An aspartate at the end of a helix, where the chain turns into a loop, marked one side of the binding site on the target, a 5'-deoxynucleotidase from Alphaproteobacteria. Beside it lay further acidic residues, a glycine-containing loop and neighbouring helices. The binder was a 121-residue nanobody. All structures and outcomes described here were computed, and none was measured.

Target sequence: MPSETEASALLTFFTQAGALKDTLRSARTATGRVESVAEHSWRLAVMALVLAPTEPGLDLTRVLQLCLIHDLGEALGGDVPAPAQTTDPDRKARERQDVRSVVAALPPAQRDALIAAYDEADAGTTPEARFVKALDKLETCLQHVEGAQVPDFDFAFNLSYGRAATDAVPTIAALRRPVDDRTRARSASARASEPSTA

Starting nanobody sequence: QVQLVESGGGLVQAGGSLRLSCAASGYTSSIFSMGWFRQAPGKEREGVAAMRVSYGIILYADSVKGRFTISRDKGKNTVYLQMDSLKPEDTATYYCAARTTRLRGAPYDHWGQGTQVTVSS

Predicted complex (target, then binder):
Amino acid sequence: MPSETEASALLTFFTQAGALKDTLRSARTATGRVESVAEHSWRLAVMALVLAPTEPGLDLTRVLQLCLIHDLGEALGGDVPAPAQTTDPDRKARERQDVRSVVAALPPAQRDALIAAYDEADAGTTPEARFVKALDKLETCLQHVEGAQVPDFDFAFNLSYGRAATDAVPTIAALRRPVDDRTRARSASARASEPSTA
Amino acid sequence: QVQLVESGGGLVQAGGSLRLSCAASGYTSSIFSMGWFRQAPGKEREGVAAMRVSYGIILYADSVKGRFTISRDKGKNTVYLQMDSLKPEDTATYYCAARTTRLRGAPYDHWGQGTQVTVSS
Repeated sequence: MPSETEASALLTFFTQAGALKDTLRSARTATGRVESVAEHSWRLAVMALVLAPTEPGLDLTRVLQLCLIHDLGEALGGDVPAPAQTTDPDRKARERQDVRSVVAALPPAQRDALIAAYDEADAGTTPEARFVKALDKLETCLQHVEGAQVPDFDFAFNLSYGRAATDAVPTIAALRRPVDDRTRARSASARASEPSTA
Repeated sequence: QVQLVESGGGLVQAGGSLRLSCAASGYTSSIFSMGWFRQAPGKEREGVAAMRVSYGIILYADSVKGRFTISRDKGKNTVYLQMDSLKPEDTATYYCAARTTRLRGAPYDHWGQGTQVTVSS
């Protein structure tokens, strides 16, 4: 049973992780609401529940852990103080620093376990992490074709997005093909609606 | 929409302390994050400290950890930066900034005019 101090620390972490519900992604749901990081991570885990058993040798428990925590640093919403506007070449280091901040309240064993899981997901070198990375890219592409129109969204970019990761996992590569067909259809529709001049 | 005004800058000897204030006005209910940035002459602007307002998540740059403290007055739209054990390297123009969007990775979109901090040796 947790002590009163441990209970306070746990509730602090749970509150901070809940910020993922208020950290928004660029995609929309089918009805137009802007997607949160929390619901992306939830659906990623649902997809993993269904698909990971079809890959020989994967540890399903570890796969699910990686799905749930891979974006934990997003609880700060990219609040690492960084220069405005430009692509930040140190973004991964800043994201890891964000994870350390989010888990700082936890007792050492639980904190270290979450950091290790984050590091595994980020490195992408274990079979479980490679599977999760591939599925994460598939989930992202799927959300963009399912979602309501985002103004000026570049659907053609999604045809190359995460390709190496999804190609590395045959089951996910197979699912990516019909998703890419839908991406092409959305891309073609967007171009057809552009004004033309004589 | 959101206006930010810094105050509290000045000249101080190494080892000394300053407290910067950032008063936010306008549509302040839209603020999700506030932070302090600094820029020395000839250098890129760098982040110093940030706070996710509603969740109490705080982050510091490694160069200021243990010396600087960001805080917020809950009853006021004011964010503070307490700067202790100041070093000549801390000399810079300090800017308060706010983010009014929760889109991950979005830059800070509102900025104050800056306040000068000079640390003499």

In the starting model, that aspartate, target Asp22, met binder Tyr55 from CDR2 and Arg102 from CDR3. Binder Arg104 paired with target Asp71 and Glu74, while binder Ser33, Ala50 and Arg99 gathered around target Asp79. Each mutant was made from the running best, initially this design, and compared with it.

The replacement Y55F, in CDR2, was predicted to be strongly destabilizing for binding. Binder Tyr55 had rested against target Thr15, Gly18, Ala19 and Asp22 and hydrogen-bonded to Asp22. The mutant could not be placed reliably on the target. Because phenylalanine keeps the ring and lacks only the hydroxyl, the hydrogen bond was probably an important anchor.

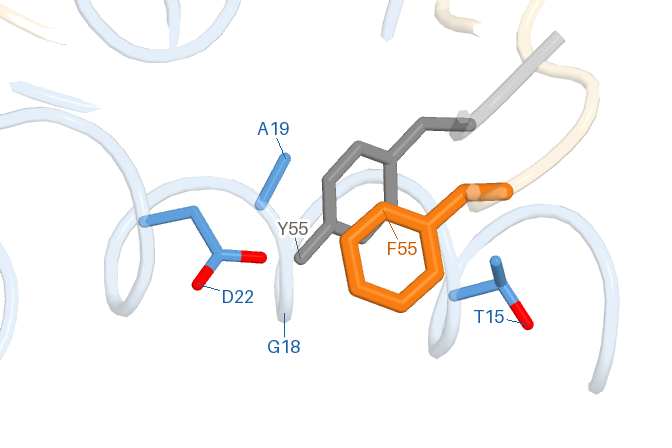
Y55F beside target Thr15, Gly18, Ala19 and Asp22, with the old side chain gray, the new one orange and target residues blue. In every panel, a dashed line is a polar contact in that particular model; the text follows the consensus of the predictions, so the two can differ.

With I57H in CDR2 and L103D and P107L in CDR3 present, the binder's modelled hold loosened greatly. Binder Ile57 had touched target Gln16, Ala75 and Leu76, binder Leu103 had leaned on target Arg25, and binder Pro107 had no persistent partner. No dependable arrangement emerged for the mutant. Making two hydrophobic contact residues polar may have been costly, but the three effects could not be separated.

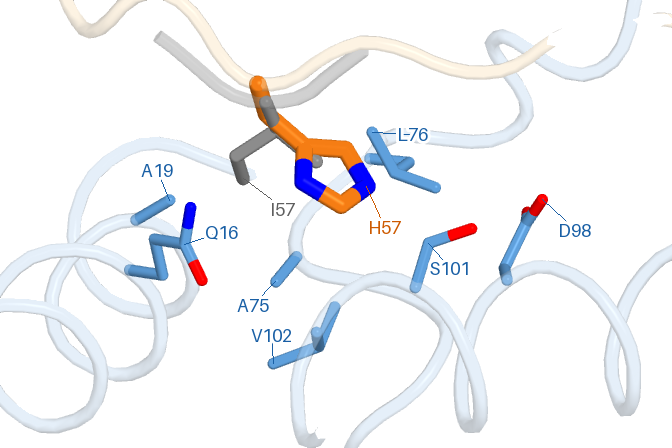
I57H, laid onto the earlier design's pose, near target Gln16, Ala75, Leu76 and Ser101.

A50R, in CDR2, was expected to strengthen binding by a large margin. Binder Ala50 had lain against target Asp79 and Pro81. The arginine reached target Leu76 and formed salt bridges with Asp79 and Asp98, and binder Ile57 gained contact with target Ser101. Target Asp79 meanwhile lost its hydrogen bond with binder Ser33 and its salt bridge with binder Arg99. A long cationic side chain between two carboxylates apparently outweighed those losses, and this mutant became the running best.

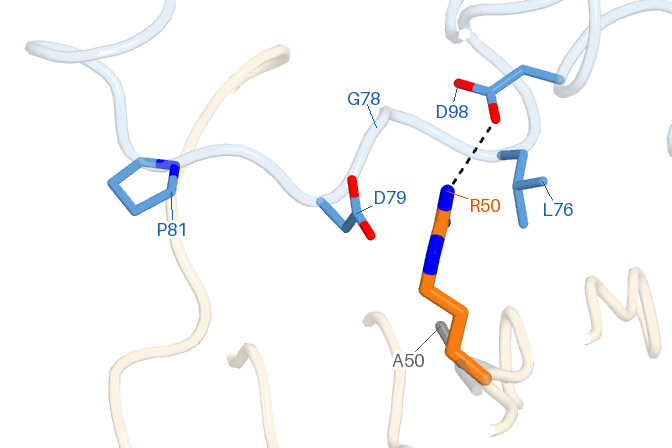
A50R among target Leu76, Gly78, Asp79, Pro81 and Asp98.

Under R50P and Y55R in CDR2, together with Y108N in CDR3, predicted affinity fell sharply. The replacements removed the salt bridges of binder Arg50 and the ring of binder Tyr55, whereas binder Tyr108 had only grazed target Asp79. Proline could also have distorted the strand at position 50. The mutant gave no trustworthy complex, and no single replacement could be blamed.

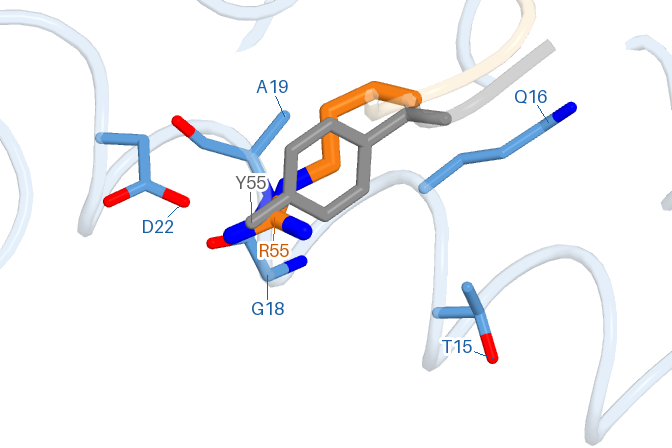
Y55R, laid onto the earlier design's pose, beside target Thr15, Gly18, Ala19 and Asp22.

With R104L, in CDR3, computed binding came out weaker than for the running best. Binder Arg104 had formed salt bridges with target Asp71 and Glu74, despite the nearby positive charge of target Arg25. Leucine kept the backbone hydrogen bond to target Leu24 and settled against Thr23, Glu74 and Gly77. This nonpolar contact seemingly could not substitute for the charge pairing.

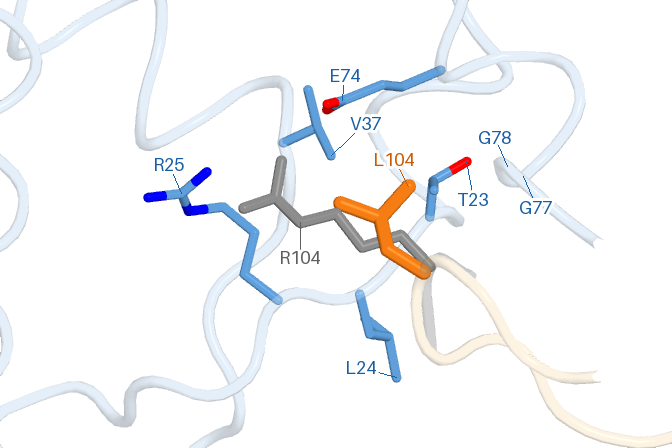
R104L near target Thr23, Leu24, Arg25, Glu74 and Gly77.

For F32Y, in CDR1, the computed verdict was destabilizing for binding. Binder Phe32 had sat at the fringe of target Asp22, Thr23 and Leu76, and tyrosine made no lasting contact with the target. The added hydroxyl may have been awkward to accommodate, although the contacts did not explain the decline.

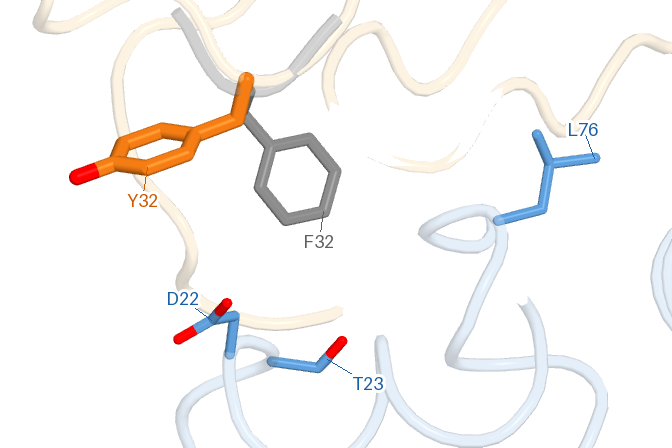
F32Y beside target Asp22, Thr23 and Leu76.

When R104Y was present, the predicted hold on the target loosened markedly. The salt bridges to target Asp71 and Glu74 disappeared and the binder moved, bringing the tyrosine against target Gly77, Val80, Arg91, Arg94 and Glu95. Binder Arg102 also lost its links to target Asp22 and Leu24. The tyrosine found new hydrogen bonds, including one to target Asp98, but these apparently did not repay the displacement of CDR3.

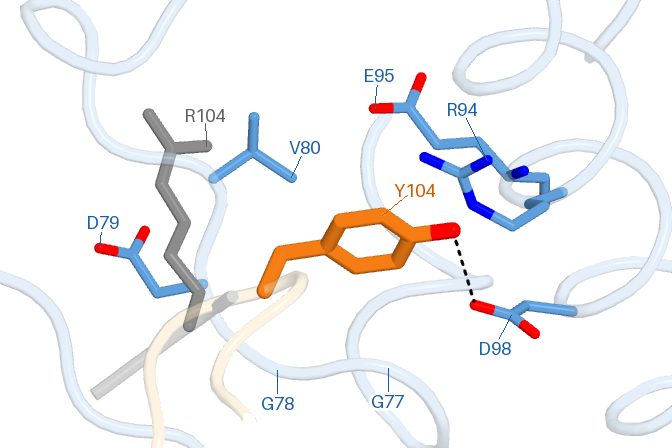
R104Y, with the old binder laid onto the new pose, near target Gly77, Val80, Arg94, Glu95 and Asp98.

The combination of F32Y, Y55L and R104K, one in each CDR, was expected to weaken binding severely. It yielded no credible bound structure. Leucine could not reproduce the hydrogen bond from binder Tyr55 to target Asp22, and F32Y had already been unfavorable alone. Lysine preserved the charge at binder position 104, but this mutant could not show whether it was an adequate substitute.

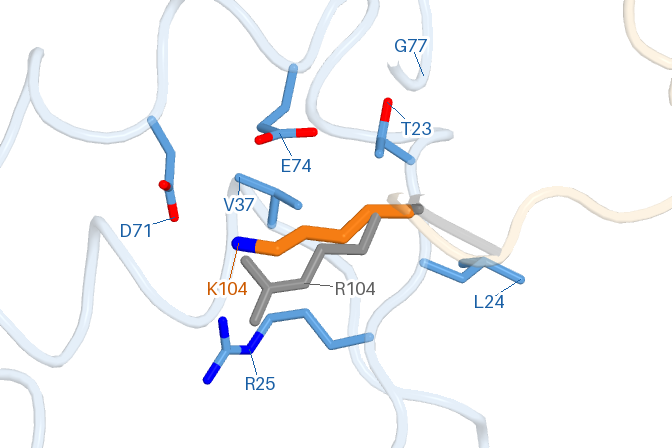
R104K near target Leu24, Arg25, Asp71 and Glu74.

Under Y55Q, R102Y and P107I, modelled affinity dropped steeply. Binder Tyr55 and Arg102 had both engaged target Asp22, by a hydrogen bond and a salt bridge respectively, while binder Pro107 had only brushed target Pro81. Changing both partners of the aspartate was a plausible cause, but the mutant's placement was too uncertain to confirm it.

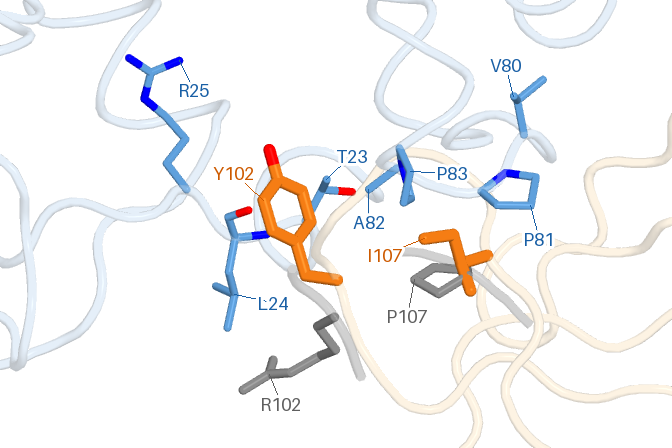
R102Y and P107I, laid onto the earlier design's pose, near target Leu24, Arg25, Val80 and Pro81.

With F32I, predicted binding came out stronger than for the running best. Isoleucine lacked even the glancing contacts of binder Phe32, so the benefit was probably indirect. Binder Arg50 gained a hydrogen bond to the backbone of target Gly77 as binder Arg99 lost one. The backbone of binder Gly56 bonded to target Gln16, and binder Leu59 reached target Ser101. A smaller aliphatic residue may have let the neighbouring loops settle in a way that neither aromatic ring allowed. F32I was carried forward with A50R.

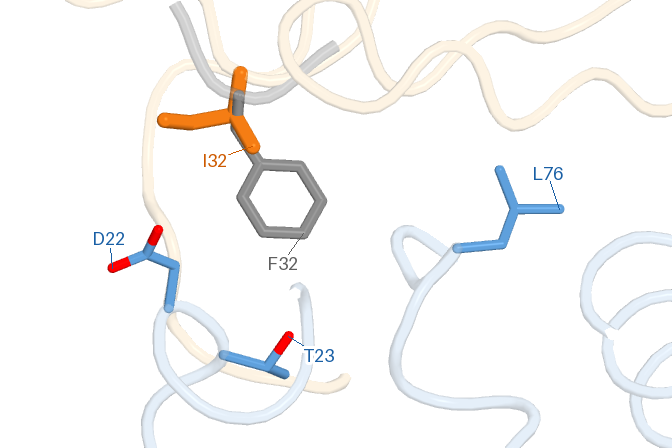
F32I beside target Asp22, Thr23 and Leu76.

R104G was computed to be highly destabilizing for binding. Without the arginine, the salt bridges to target Asp71 and Glu74 and the backbone bond to Leu24 were gone. The binder adopted a different position, in which the glycine merely skimmed target Pro81. Losing the side chain and adding flexibility probably released CDR3 from its site.

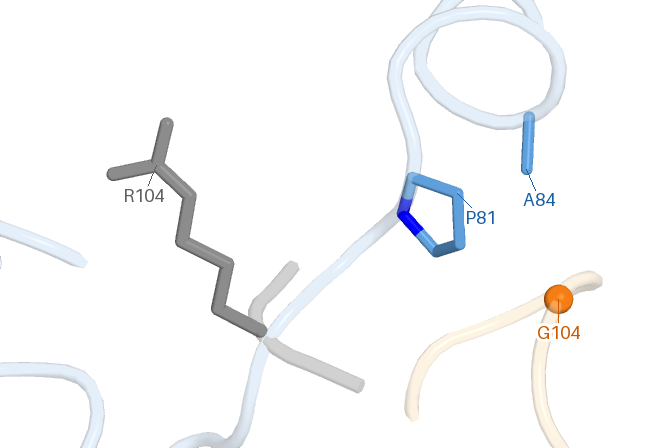
R104G, with the old binder laid onto the new pose, near target Pro81 and Ala84.

With P107K present in CDR3, the modelled hold stayed about the same. Binder Pro107 had by now rested on target Pro81, whereas lysine lay against target Asp79 without forming a salt bridge. Binder Phe37 picked up contact with target Pro81, and binder Glu44 and Ala106 gained hydrogen bonds to the backbone of the same target loop. These exchanges brought no clear benefit, and the replacement was not retained.

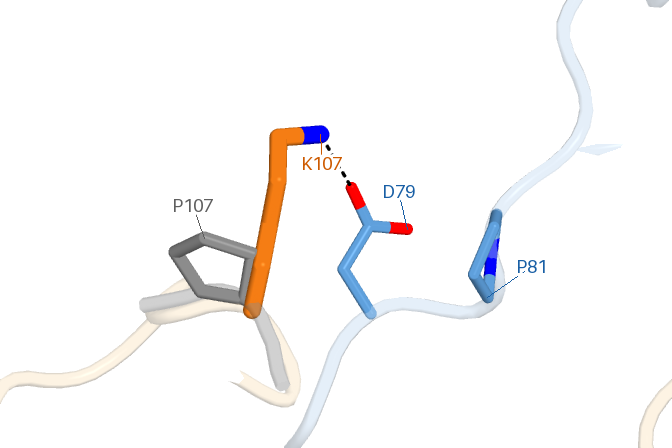
P107K beside target Asp79 and Pro81.

R104E was expected to weaken binding. Glutamate kept the backbone bond to target Leu24 and formed a salt bridge with target Arg25, but it placed a negative charge near target Asp71 and Glu74, the arginine's former partners. The acidic pair therefore seemed to govern the charge preference here. The decline was milder than with glycine or tyrosine, perhaps because the binder stayed in place.

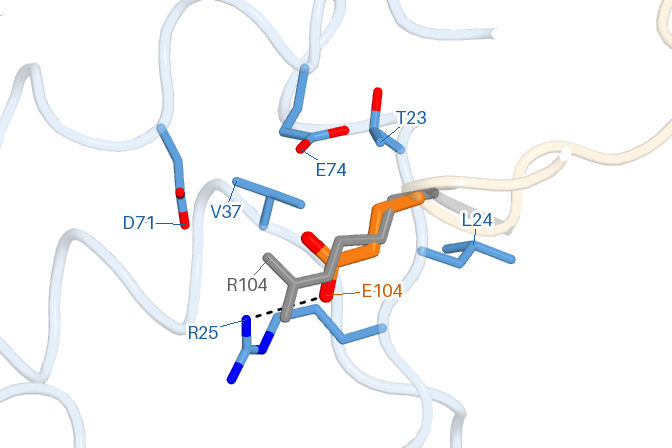
R104E among target Leu24, Arg25, Val37, Asp71 and Glu74.

Under R52K in CDR2 and R102V and R104Y in CDR3, computed affinity went down substantially. Binder Arg52 had hydrogen-bonded to target Thr23 and the backbone of Asp22 and Ala75, and the other two arginines had supplied salt bridges to target Asp22, Asp71 and Glu74. No convincing complex was obtained. R104Y alone had been very damaging in an earlier background, so the contribution of its companions remained unclear.

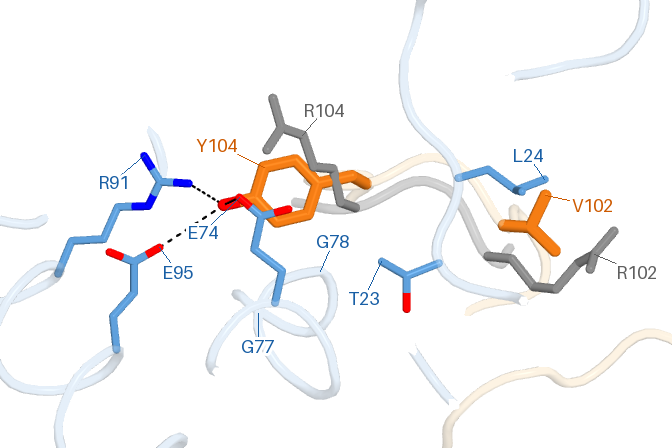
R104Y and R102V near target Thr23, Leu24, Glu74, Gly77 and Glu95.

With R102K, G105N and A106S, all in CDR3, modelled binding came out stronger than for the running best. Lysine preserved the arginine's salt bridge to target Asp22 and backbone bond to Leu24. Binder Asn105, like the glycine before it, made only marginal contact. Binder Ser106 formed a backbone-to-backbone hydrogen bond with target Asp79, which the alanine had scarcely reached, and binder Arg104 added another with target Gly78. Closer backbone pairing may have outweighed the packing lost at binder Leu103, Pro107 and Tyr108. No replacement could be credited individually, and all three were carried forward.

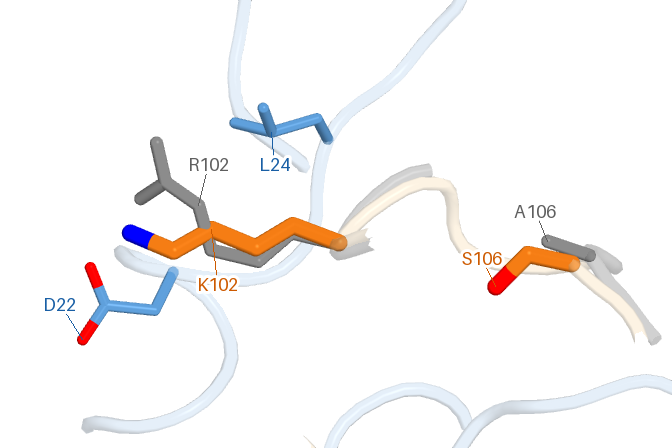
R102K and A106S, shown with target Asp22 and Leu24.

R104L, made again in this new background, was predicted to be strongly destabilizing for binding. Leucine once more kept the bond to target Leu24 and touched Thr23, Glu74 and Gly77 while forfeiting the salt bridges. This time the recently gained backbone bonds to target Gly78 and Asp79 were lost too, suggesting that the arginine also helped to hold CDR3 against that loop.

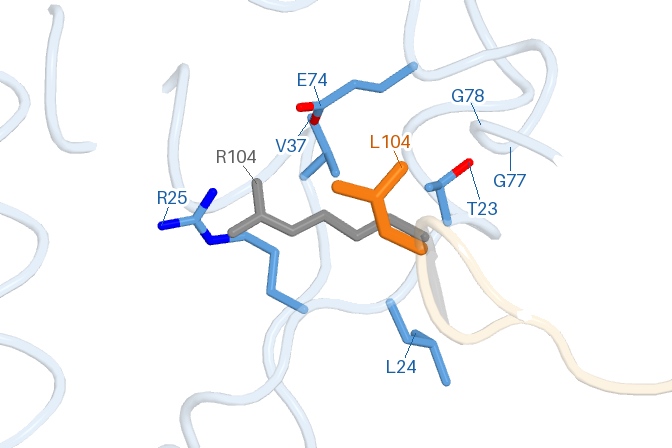
R104L near target Leu24, Arg25, Glu74, Gly77 and Gly78.

Once R52L was present in CDR2, the computed hold loosened greatly. Binder Arg52 had linked two target segments through hydrogen bonds to Thr23 and the backbone of Asp22 and Ala75. Leucine, whose side chain has no donors, only lay against target Ala75. Binder Tyr55 and Gly56 also lost their backbone bonds to target Gln16, so the arginine probably helped to position the rest of CDR2.

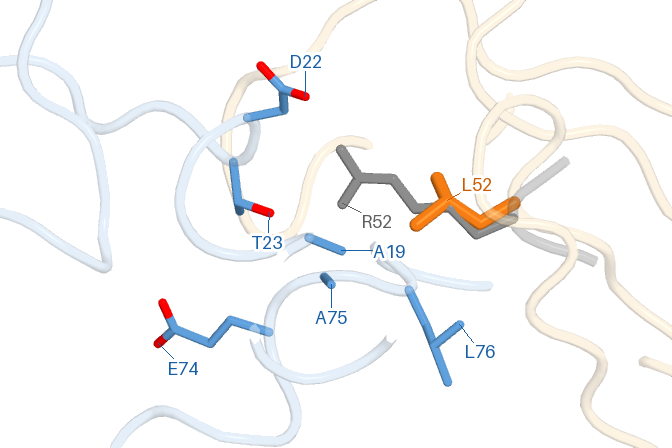
R52L among target Asp22, Thr23, Ala75 and Leu76.

L103F, in CDR3, was expected to leave binding essentially unchanged. Binder Leu103 had touched target Leu24, and the larger ring extended to target Arg25 and Val34 as well. The position appeared to accept either hydrophobic residue, although the contacts did not reveal why broader packing brought no gain. The running best was kept.

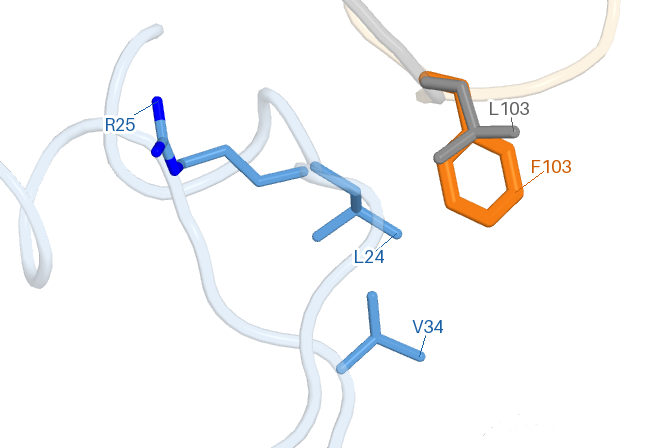
L103F beside target Leu24, Arg25 and Val34.

The best design overall carried F32I, A50R, R102K, G105N and A106S. It was predicted to bind far better than the starting nanobody, and its interface was modelled with confidence.

Final nanobody sequence: QVQLVESGGGLVQAGGSLRLSCAASGYTSSIISMGWFRQAPGKEREGVARMRVSYGIILYADSVKGRFTISRDKGKNTVYLQMDSLKPEDTATYYCAARTTKLRNSPYDHWGQGTQVTVSS

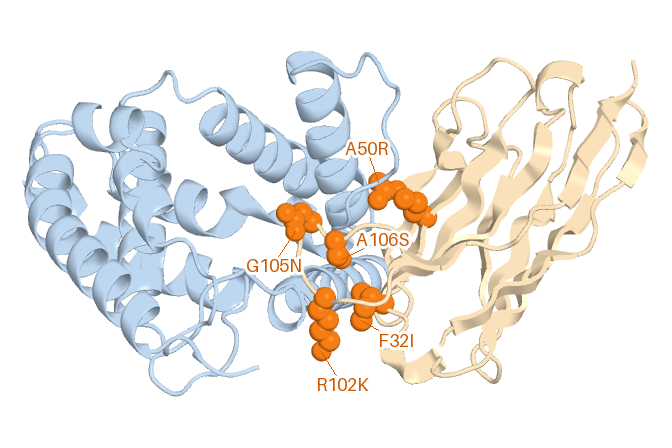
The whole final complex, with the target pale blue, the binder pale orange and side chains that differ from the start as orange spheres.

Taken together, the predictions favored a binder that met this acidic site with long, positively charged side chains. Binder Arg104 paired with target Asp71 and Glu74, binder Arg50 with target Asp98, and either lysine or arginine at binder position 102 with target Asp22. They also favored specific hydrogen-bond donors in CDR2: Arg52 to span the two target segments, and Tyr55 to lay its ring on the helix and its hydroxyl beside target Asp22. Around these anchors, the preferred design had aliphatic binder residues at 57 and 59 against target Leu76 and Ser101, isoleucine at binder position 32, and a CDR3 backbone paired with target Leu24, Gly78 and Asp79.

Binder positions 103 and 107 tolerated phenylalanine and lysine, respectively, without predicted gain. The changes to avoid, according to the models, were removing the hydroxyl at binder position 55, adding one to the ring at 32, exchanging the donors at 52 for a hydrophobic side chain, and putting a neutral or acidic residue at 104.